Scientist: The target is a DUF448 domain-containing protein from Actinomycetota, with this sequence: MIPIRSCIACRKRENKTDLLRVVREGDRVVADSNNRKVGRGAWLHRRCFDTAVQRKSFERALKSESPLNLDSLKDFLAQK

The starting nanobody, numbered sequentially, is: EVQLVESGGGLVQAGGSLRLSCAASGSISGIFLVGWYRQAPGKQRVVVASILSLGYLYYSNSVKGRFTISRDNAKNTVYLQMNSLKPEDTAVYYCWLERYDNRDYWGQGTQVTVSS

Modelled complex:
């Protein structure tokens, strides 16, 4: 059975294979598509990215008091 | 249903320029990602440039500084301005689009041939 996770933006529950895991590396959010990076993870639908930015979902889920750098994640999402 | 039609391809000498257009029609609201892929003979289709929904622009390393992606929402058209073309840019260029409902669409492709 595949574990269930909630999207940090829309809060819907999904099999984790239907979500993108991201981790915090310093002030950056980095995609973890193979689920191998250590640390606190957050999960989202790739297409919920806009909502996650608008609602500050990355900062909340990854325990940041200040805005996180999304450039690495944006590059990852822009490549289908 | 969405239809994508590419145009602007052709034969050009190295160092030259071309502008590709991708006209979208049909159910084109709710675009999450739109851009250009290319496929050289015998190789896999790879990303060239794209526009993420919030306006973020992506370029592959091989085209940075030479290609510019843009869109005209009033005309539902995405452009790829290709400058300083090299023989390595020879490929079929495909427009592609992904909507927020996770459906994606591809054009038929337009051939770009760069002669030395």
């Amino acid at each position: 059975m595949i574990p269930i996770r909630s999207c940090i933006a829309c809060r819907k529950r999904e099999n984790k294979t239907d979500l993108l895991r991201v981790v915090r590396e310093g002030d950056r959010v980095v995609a973890d598509s193979n689920n191998r990076k250590v640390g606190r993870g957050a999960w989202l639908h790739r297409r919920c990215f806009d909502t996650a930015v608008q609602r500050k979902s990355f900062e909340r889920a990854l325990k940041s008091e200040s805005p996180l750098n999304l450039d690495s994640l944006k590059d990852f999402l822009a490549q289908k | 249903e969405v239809q994508l039609v590419e145009s602007g391809g052709g034969l050009v000498q190295a160092g030259g320029s071309l502008r590709l257009s991708c006209a979208a029609s049909g159910s084109i609201s709710g675009i999450f990602l739109v851009g250009w892929y290319r496929q050289a003979p015998g190789k896999q289709r790879v990303v060239v440039a794209s526009i993420l929904s919030l306006g973020y622009l992506y370029y592959s390393n091989s085209v940075k500084g030479r290609f510019t992606i843009s869109r005209d929402n009033a005309k539902n058209t995405v452009y790829l301005q290709m400058n300083s073309l090299k023989p390595e840019d020879t490929a079929v260029y495909y427009c592609w689009l992904e909507r927020y409902d996770n459906r994606d669409y591809w054009g038929q492709g337009t051939q770009v041939t760069v002669s030395s």

Colleague: All structures and binding effects here are computed, not measured.

Scientist: What does Y58→G do in the binder's CDR2?

Colleague: It gives a large predicted loss. Y58 lies against helical target residues D75, A78 and Q79, and with glycine no reliable binding pose emerges. That patch probably needs a broad side chain to cover it.

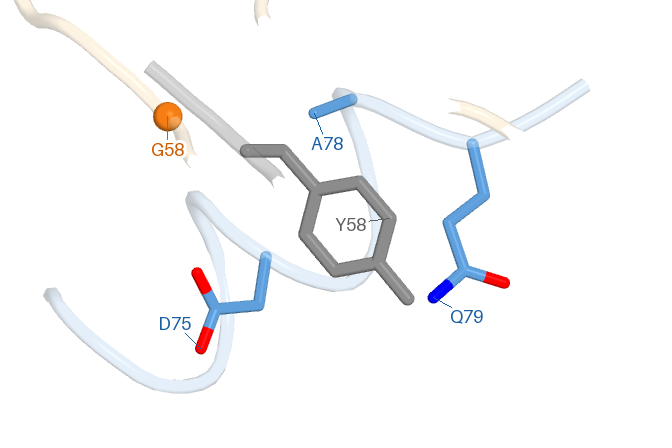
Y58→G beside target D75, A78 and Q79, with the old side chain gray, the new one orange and target residues blue. Only one of the repeated predictions is pictured each time, with dashes for its possible hydrogen bonds; the description keeps to bonds found in a majority of the models.

Scientist: And E98→Q, in CDR3?

Colleague: That mutant underperforms in silico. E98 forms a salt bridge with R46 in a target loop, whereas neutral glutamine only grazes target K80. Binder F32 also loses its packing on R46 and R47, and Y100 its backbone hydrogen bond to R47. The negative charge seems to help hold this arginine pair.

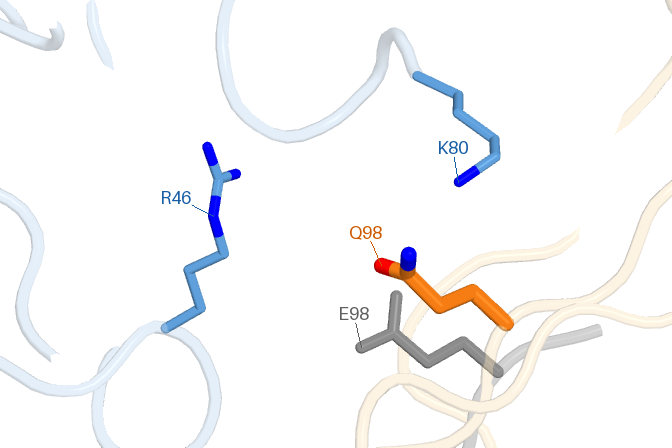
E98→Q with target R46 and K80.

Scientist: How does Y56→L fare in CDR2?

Colleague: The predicted loss is large. Y56 rests against target K74 and D75 and hydrogen-bonds to D75, but the leucine mutant has no dependable pose. Leucine offers neither a flat ring nor a hydroxyl, and either could matter.

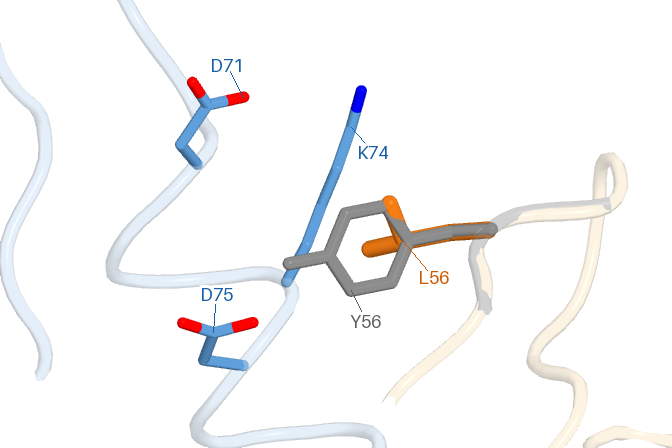
Y56→L, laid onto the earlier design's pose, with target D71, K74 and D75.

Scientist: What about L54→I + D104→E?

Colleague: The prediction is essentially unchanged, so the reference stays. In CDR2, L54 touches target D50, and isoleucine also reaches F49 and K74. In CDR3, glutamate keeps D104's salt bridge to target K80 but not its packing, and Y100's backbone bond to R47 disappears. These changes may offset each other.

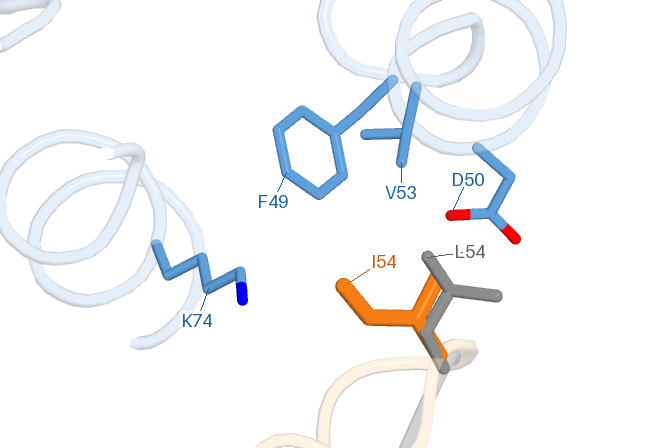
L54→I with target F49, D50, V53 and K74.

Scientist: What happens with Y100→L in CDR3?

Colleague: It performs about like the reference in silico and is not kept. Y100 packs against target R47 and D50 and hydrogen-bonds to both, using its backbone for R47. Leucine retains only the R47 packing, which suggests those hydrogen bonds add little net benefit here.

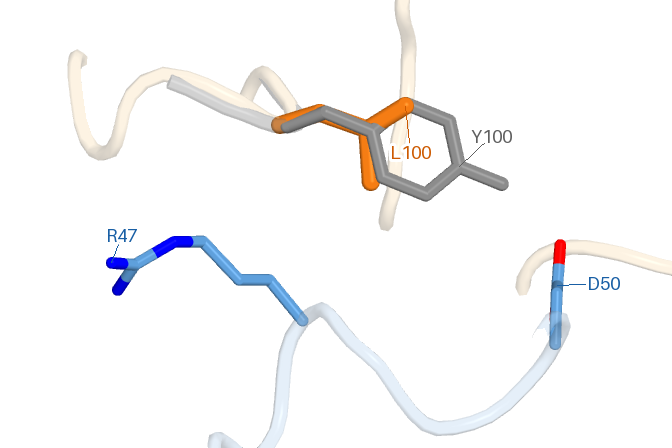
Y100→L with target R47 and D50.

Scientist: And N102→L + D104→Y, both in CDR3?

Colleague: Together they bring a predicted loss. N102 sits against target R47, which leucine hardly reaches. Tyrosine still touches target K80 but cannot form D104's salt bridge, and Y100's backbone bond to R47 goes too. Losing the charge pair may contribute, though the mutations are not separated.

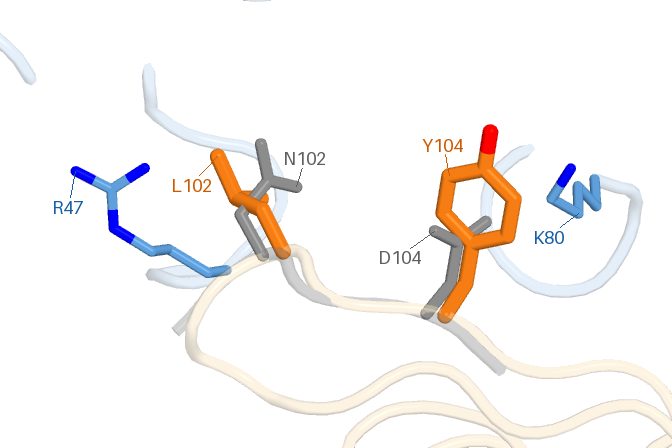
N102→L + D104→Y with target R47 and K80.

Scientist: How about L33→V + S53→Y, in CDR1 and CDR2?

Colleague: This pair underperforms in silico. Valine keeps L33's contact with target A78, but tyrosine gives up S53's hydrogen bond to target D50 and only brushes it. Binder F32 trades R47 for L77 and W96 picks up Q79, while Y37's packing on K80 and Y100's backbone bond to R47 vanish. A bulky ring may fit poorly where a small serine reaches the acid.

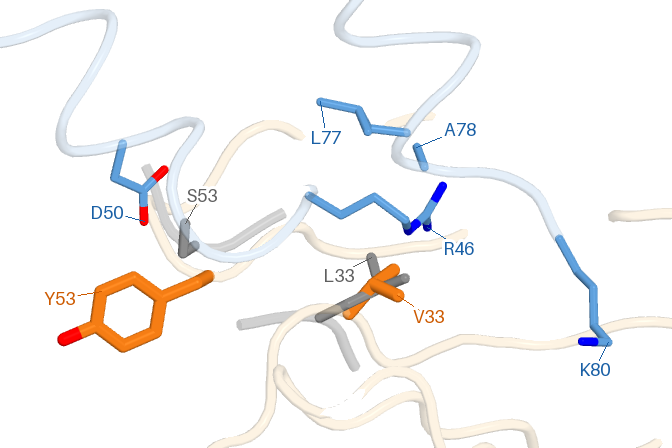
L33→V + S53→Y with target R46, D50, L77, A78 and K80.

Scientist: What comes of F32→E + W96→S?

Colleague: A large predicted loss, with no trustworthy pose. F32 in CDR1 lies against target R46 and R47, and W96 in CDR3 against target K80. Aromatic rings suit the long, positively charged side chains of arginine and lysine. An acid near the arginines apparently cannot make up for removing both rings, though either mutation could be responsible.

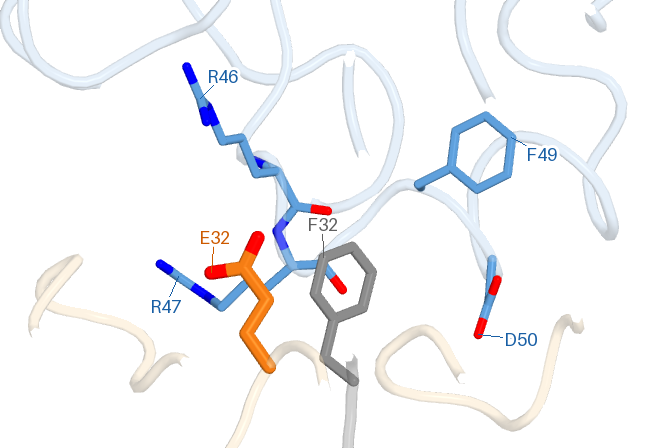
F32→E with target R46, R47, F49 and D50.

Scientist: What does L54→I + Y100→F give?

Colleague: A predicted gain, making it the new reference. Isoleucine again extends from target D50 to F49 and K74. Phenylalanine keeps the packing on target R47 and D50 without tyrosine's hydrogen bonds, and framework Y37 stops packing on K80. Wider nonpolar contact may help, as may shedding a hydroxyl that is costly to pull out of water, but this mutant cannot apportion the credit.

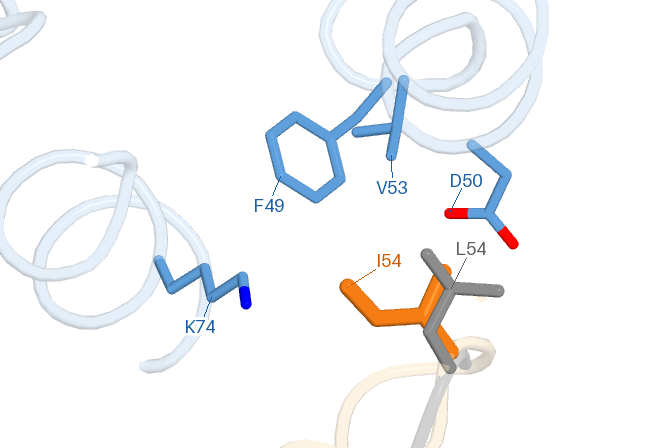
L54→I with target F49, D50, V53 and K74.

Scientist: And Y58→W + D104→E on that background?

Colleague: There is no appreciable predicted change, so neither is kept. Tryptophan covers target D75, A78 and Q79 as tyrosine does, minus the hydrogen bond Y58 makes to Q79 in this reference. D104 now has no stable target contact, and glutamate restores the K80 salt bridge, with no net benefit for the pair.

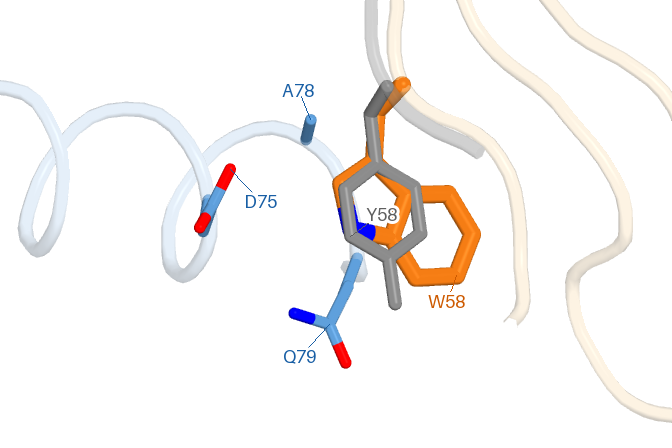
Y58→W with target D75, A78 and Q79.

Scientist: What about Y58→W + R99→Y?

Colleague: It outperforms the reference in silico, and both mutations carry forward. Tryptophan covers the same helical patch, again without the Q79 hydrogen bond. In CDR3, R99 has no lasting target contact, while tyrosine skims target R47, and F100 gains a backbone hydrogen bond to R47. Removing a positive charge near the target's arginines may help the loop settle, although R99→Y is not tested alone.

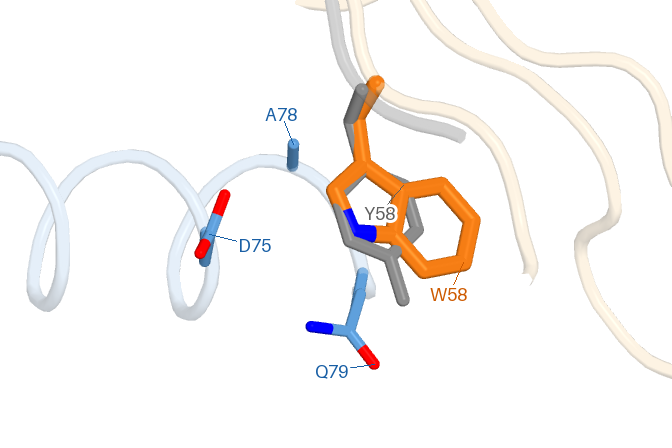
Y58→W with target D75, A78 and Q79.

Scientist: How does S53→T + Y99→E compare?

Colleague: It underperforms by a wide margin in silico. Threonine loses serine's hydrogen bond to target D50 and scarcely touches it, while glutamate loses tyrosine's light contact with target R47. Binder E98 and D104 both gain salt bridges to K80, without rescuing the mutant. Threonine's extra methyl may misalign its hydroxyl, or the added acid may rearrange CDR3.

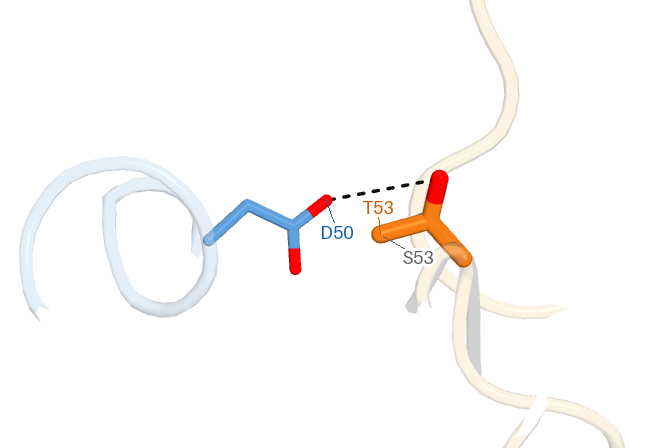
S53→T with target D50.

Scientist: And N102→G?

Colleague: That is a predicted gain, and it becomes the reference. N102 by now both packs against and hydrogen-bonds to target R47, whereas glycine makes only marginal contact. The contacts do not explain the result. Glycine may let CDR3 adopt a more comfortable backbone shape.

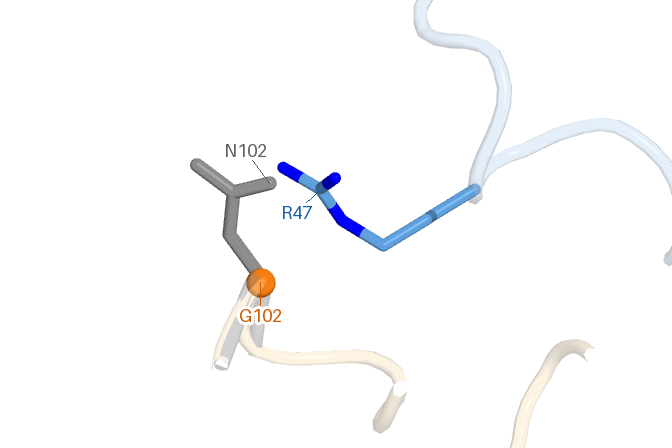
N102→G with target R47.

Scientist: What about L52→F + W58→Y, both in CDR2?

Colleague: The mutant suffers a large predicted loss. L52 fits against target K74, L77 and A78, while phenylalanine leaves A78 for F49, and tyrosine at 58 lacks tryptophan's Q79 contact. Binder L33 loses A78, S50 loses its hydrogen bond to that residue's backbone, and I54 loses F49. New contacts from Y37 to A78 and K80, and from Y56 to F49, do not compensate. Since earlier references accommodate Y58, I suspect the larger ring at 52 shifts the binder on the helix.

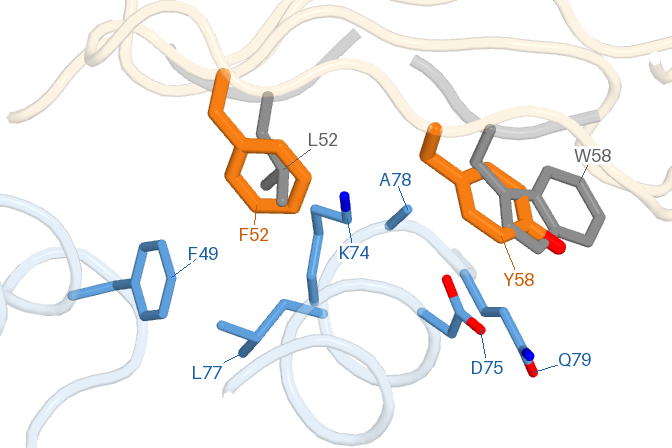
L52→F + W58→Y with target F49, K74, D75, L77, A78 and Q79.

Scientist: And S50→F + W58→H, in the same region?

Colleague: This falls far below the reference in silico, with no credible pose. S50 hydrogen-bonds to the backbone of target A78, where phenylalanine would add bulk without a hydroxyl. Histidine offers less surface than tryptophan for covering D75, A78 and Q79. Either change could unseat the binder.

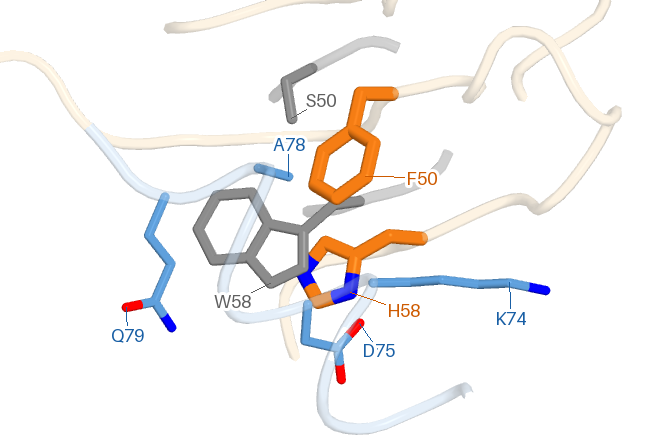
S50→F + W58→H with target K74, D75, A78 and Q79.

Scientist: What does F100→Y do?

Colleague: It produces a predicted loss, so phenylalanine stays. Both keep the backbone hydrogen bond to target R47, and tyrosine adds packing and a hydrogen bond to D50. The contacts alone do not account for this, but the hydroxyl is the only chemical difference. Perhaps bonding to D50 does not repay the cost of displacing water, which also fits leucine roughly matching tyrosine earlier.

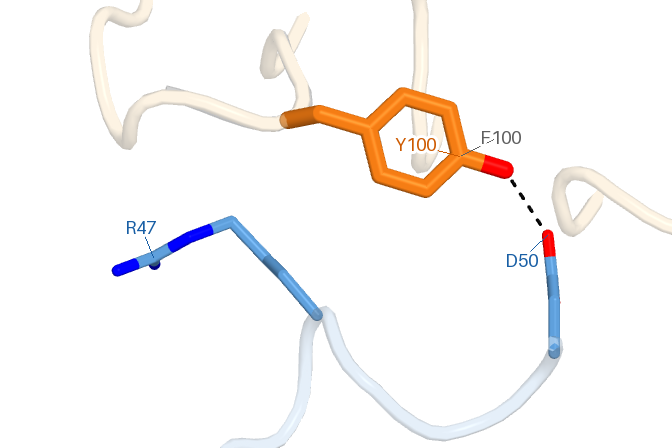
F100→Y with target R47 and D50.

Scientist: Which design comes out best overall?

Colleague: The one carrying L54→I + Y58→W + R99→Y + Y100→F + N102→G. It far outperforms the start in silico, with a confidently predicted interface. Its sequence is: EVQLVESGGGLVQAGGSLRLSCAASGSISGIFLVGWYRQAPGKQRVVVASILSIGYLWYSNSVKGRFTISRDNAKNTVYLQMNSLKPEDTAVYYCWLEYFDGRDYWGQGTQVTVSS

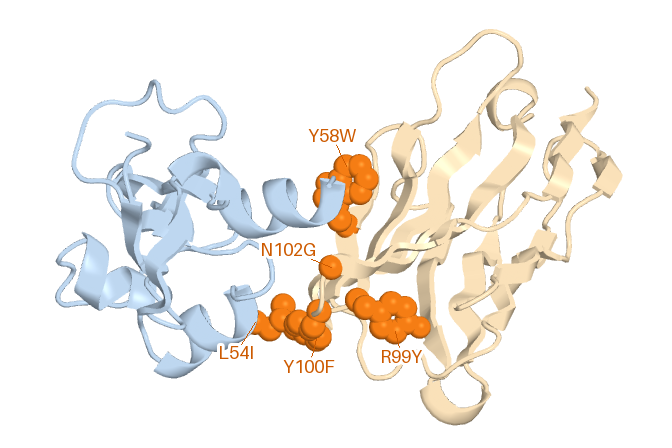
The whole final complex, with the target pale blue, the binder pale orange and side chains that differ from the start as orange spheres.

Scientist: So what does this target want from a binder?

Colleague: Along the target's K74 to Q79 helical stretch, the predictions favor aromatic cover from binder Y56 and from tryptophan or tyrosine at 58. Nonpolar L33, V47 and L52 fill in around them, and small S50 bonds to the backbone of A78. Target F49 and D50 are met by binder I54, with S53 hydrogen-bonding to D50.

At target R46 and R47, the predictions favor an acid at binder 98, which pairs with both arginines in the final design, flanked by F32 and a hydroxyl-free ring at 100. Glycine is preferred at 102, and Y99 comes as part of a favorable pair. Binder W96 covers target K80, while a salt bridge there appears dispensable.

The predictions argue against removing the rings at 56 or 58, neutralizing E98, or restoring the hydroxyl at 100. They also disfavor enlarging 50, 52 or 53 and replacing F32 and W96 together, though that evidence comes from paired mutations. Extra hydrogen bonds and salt bridges do not by themselves bring a predicted gain.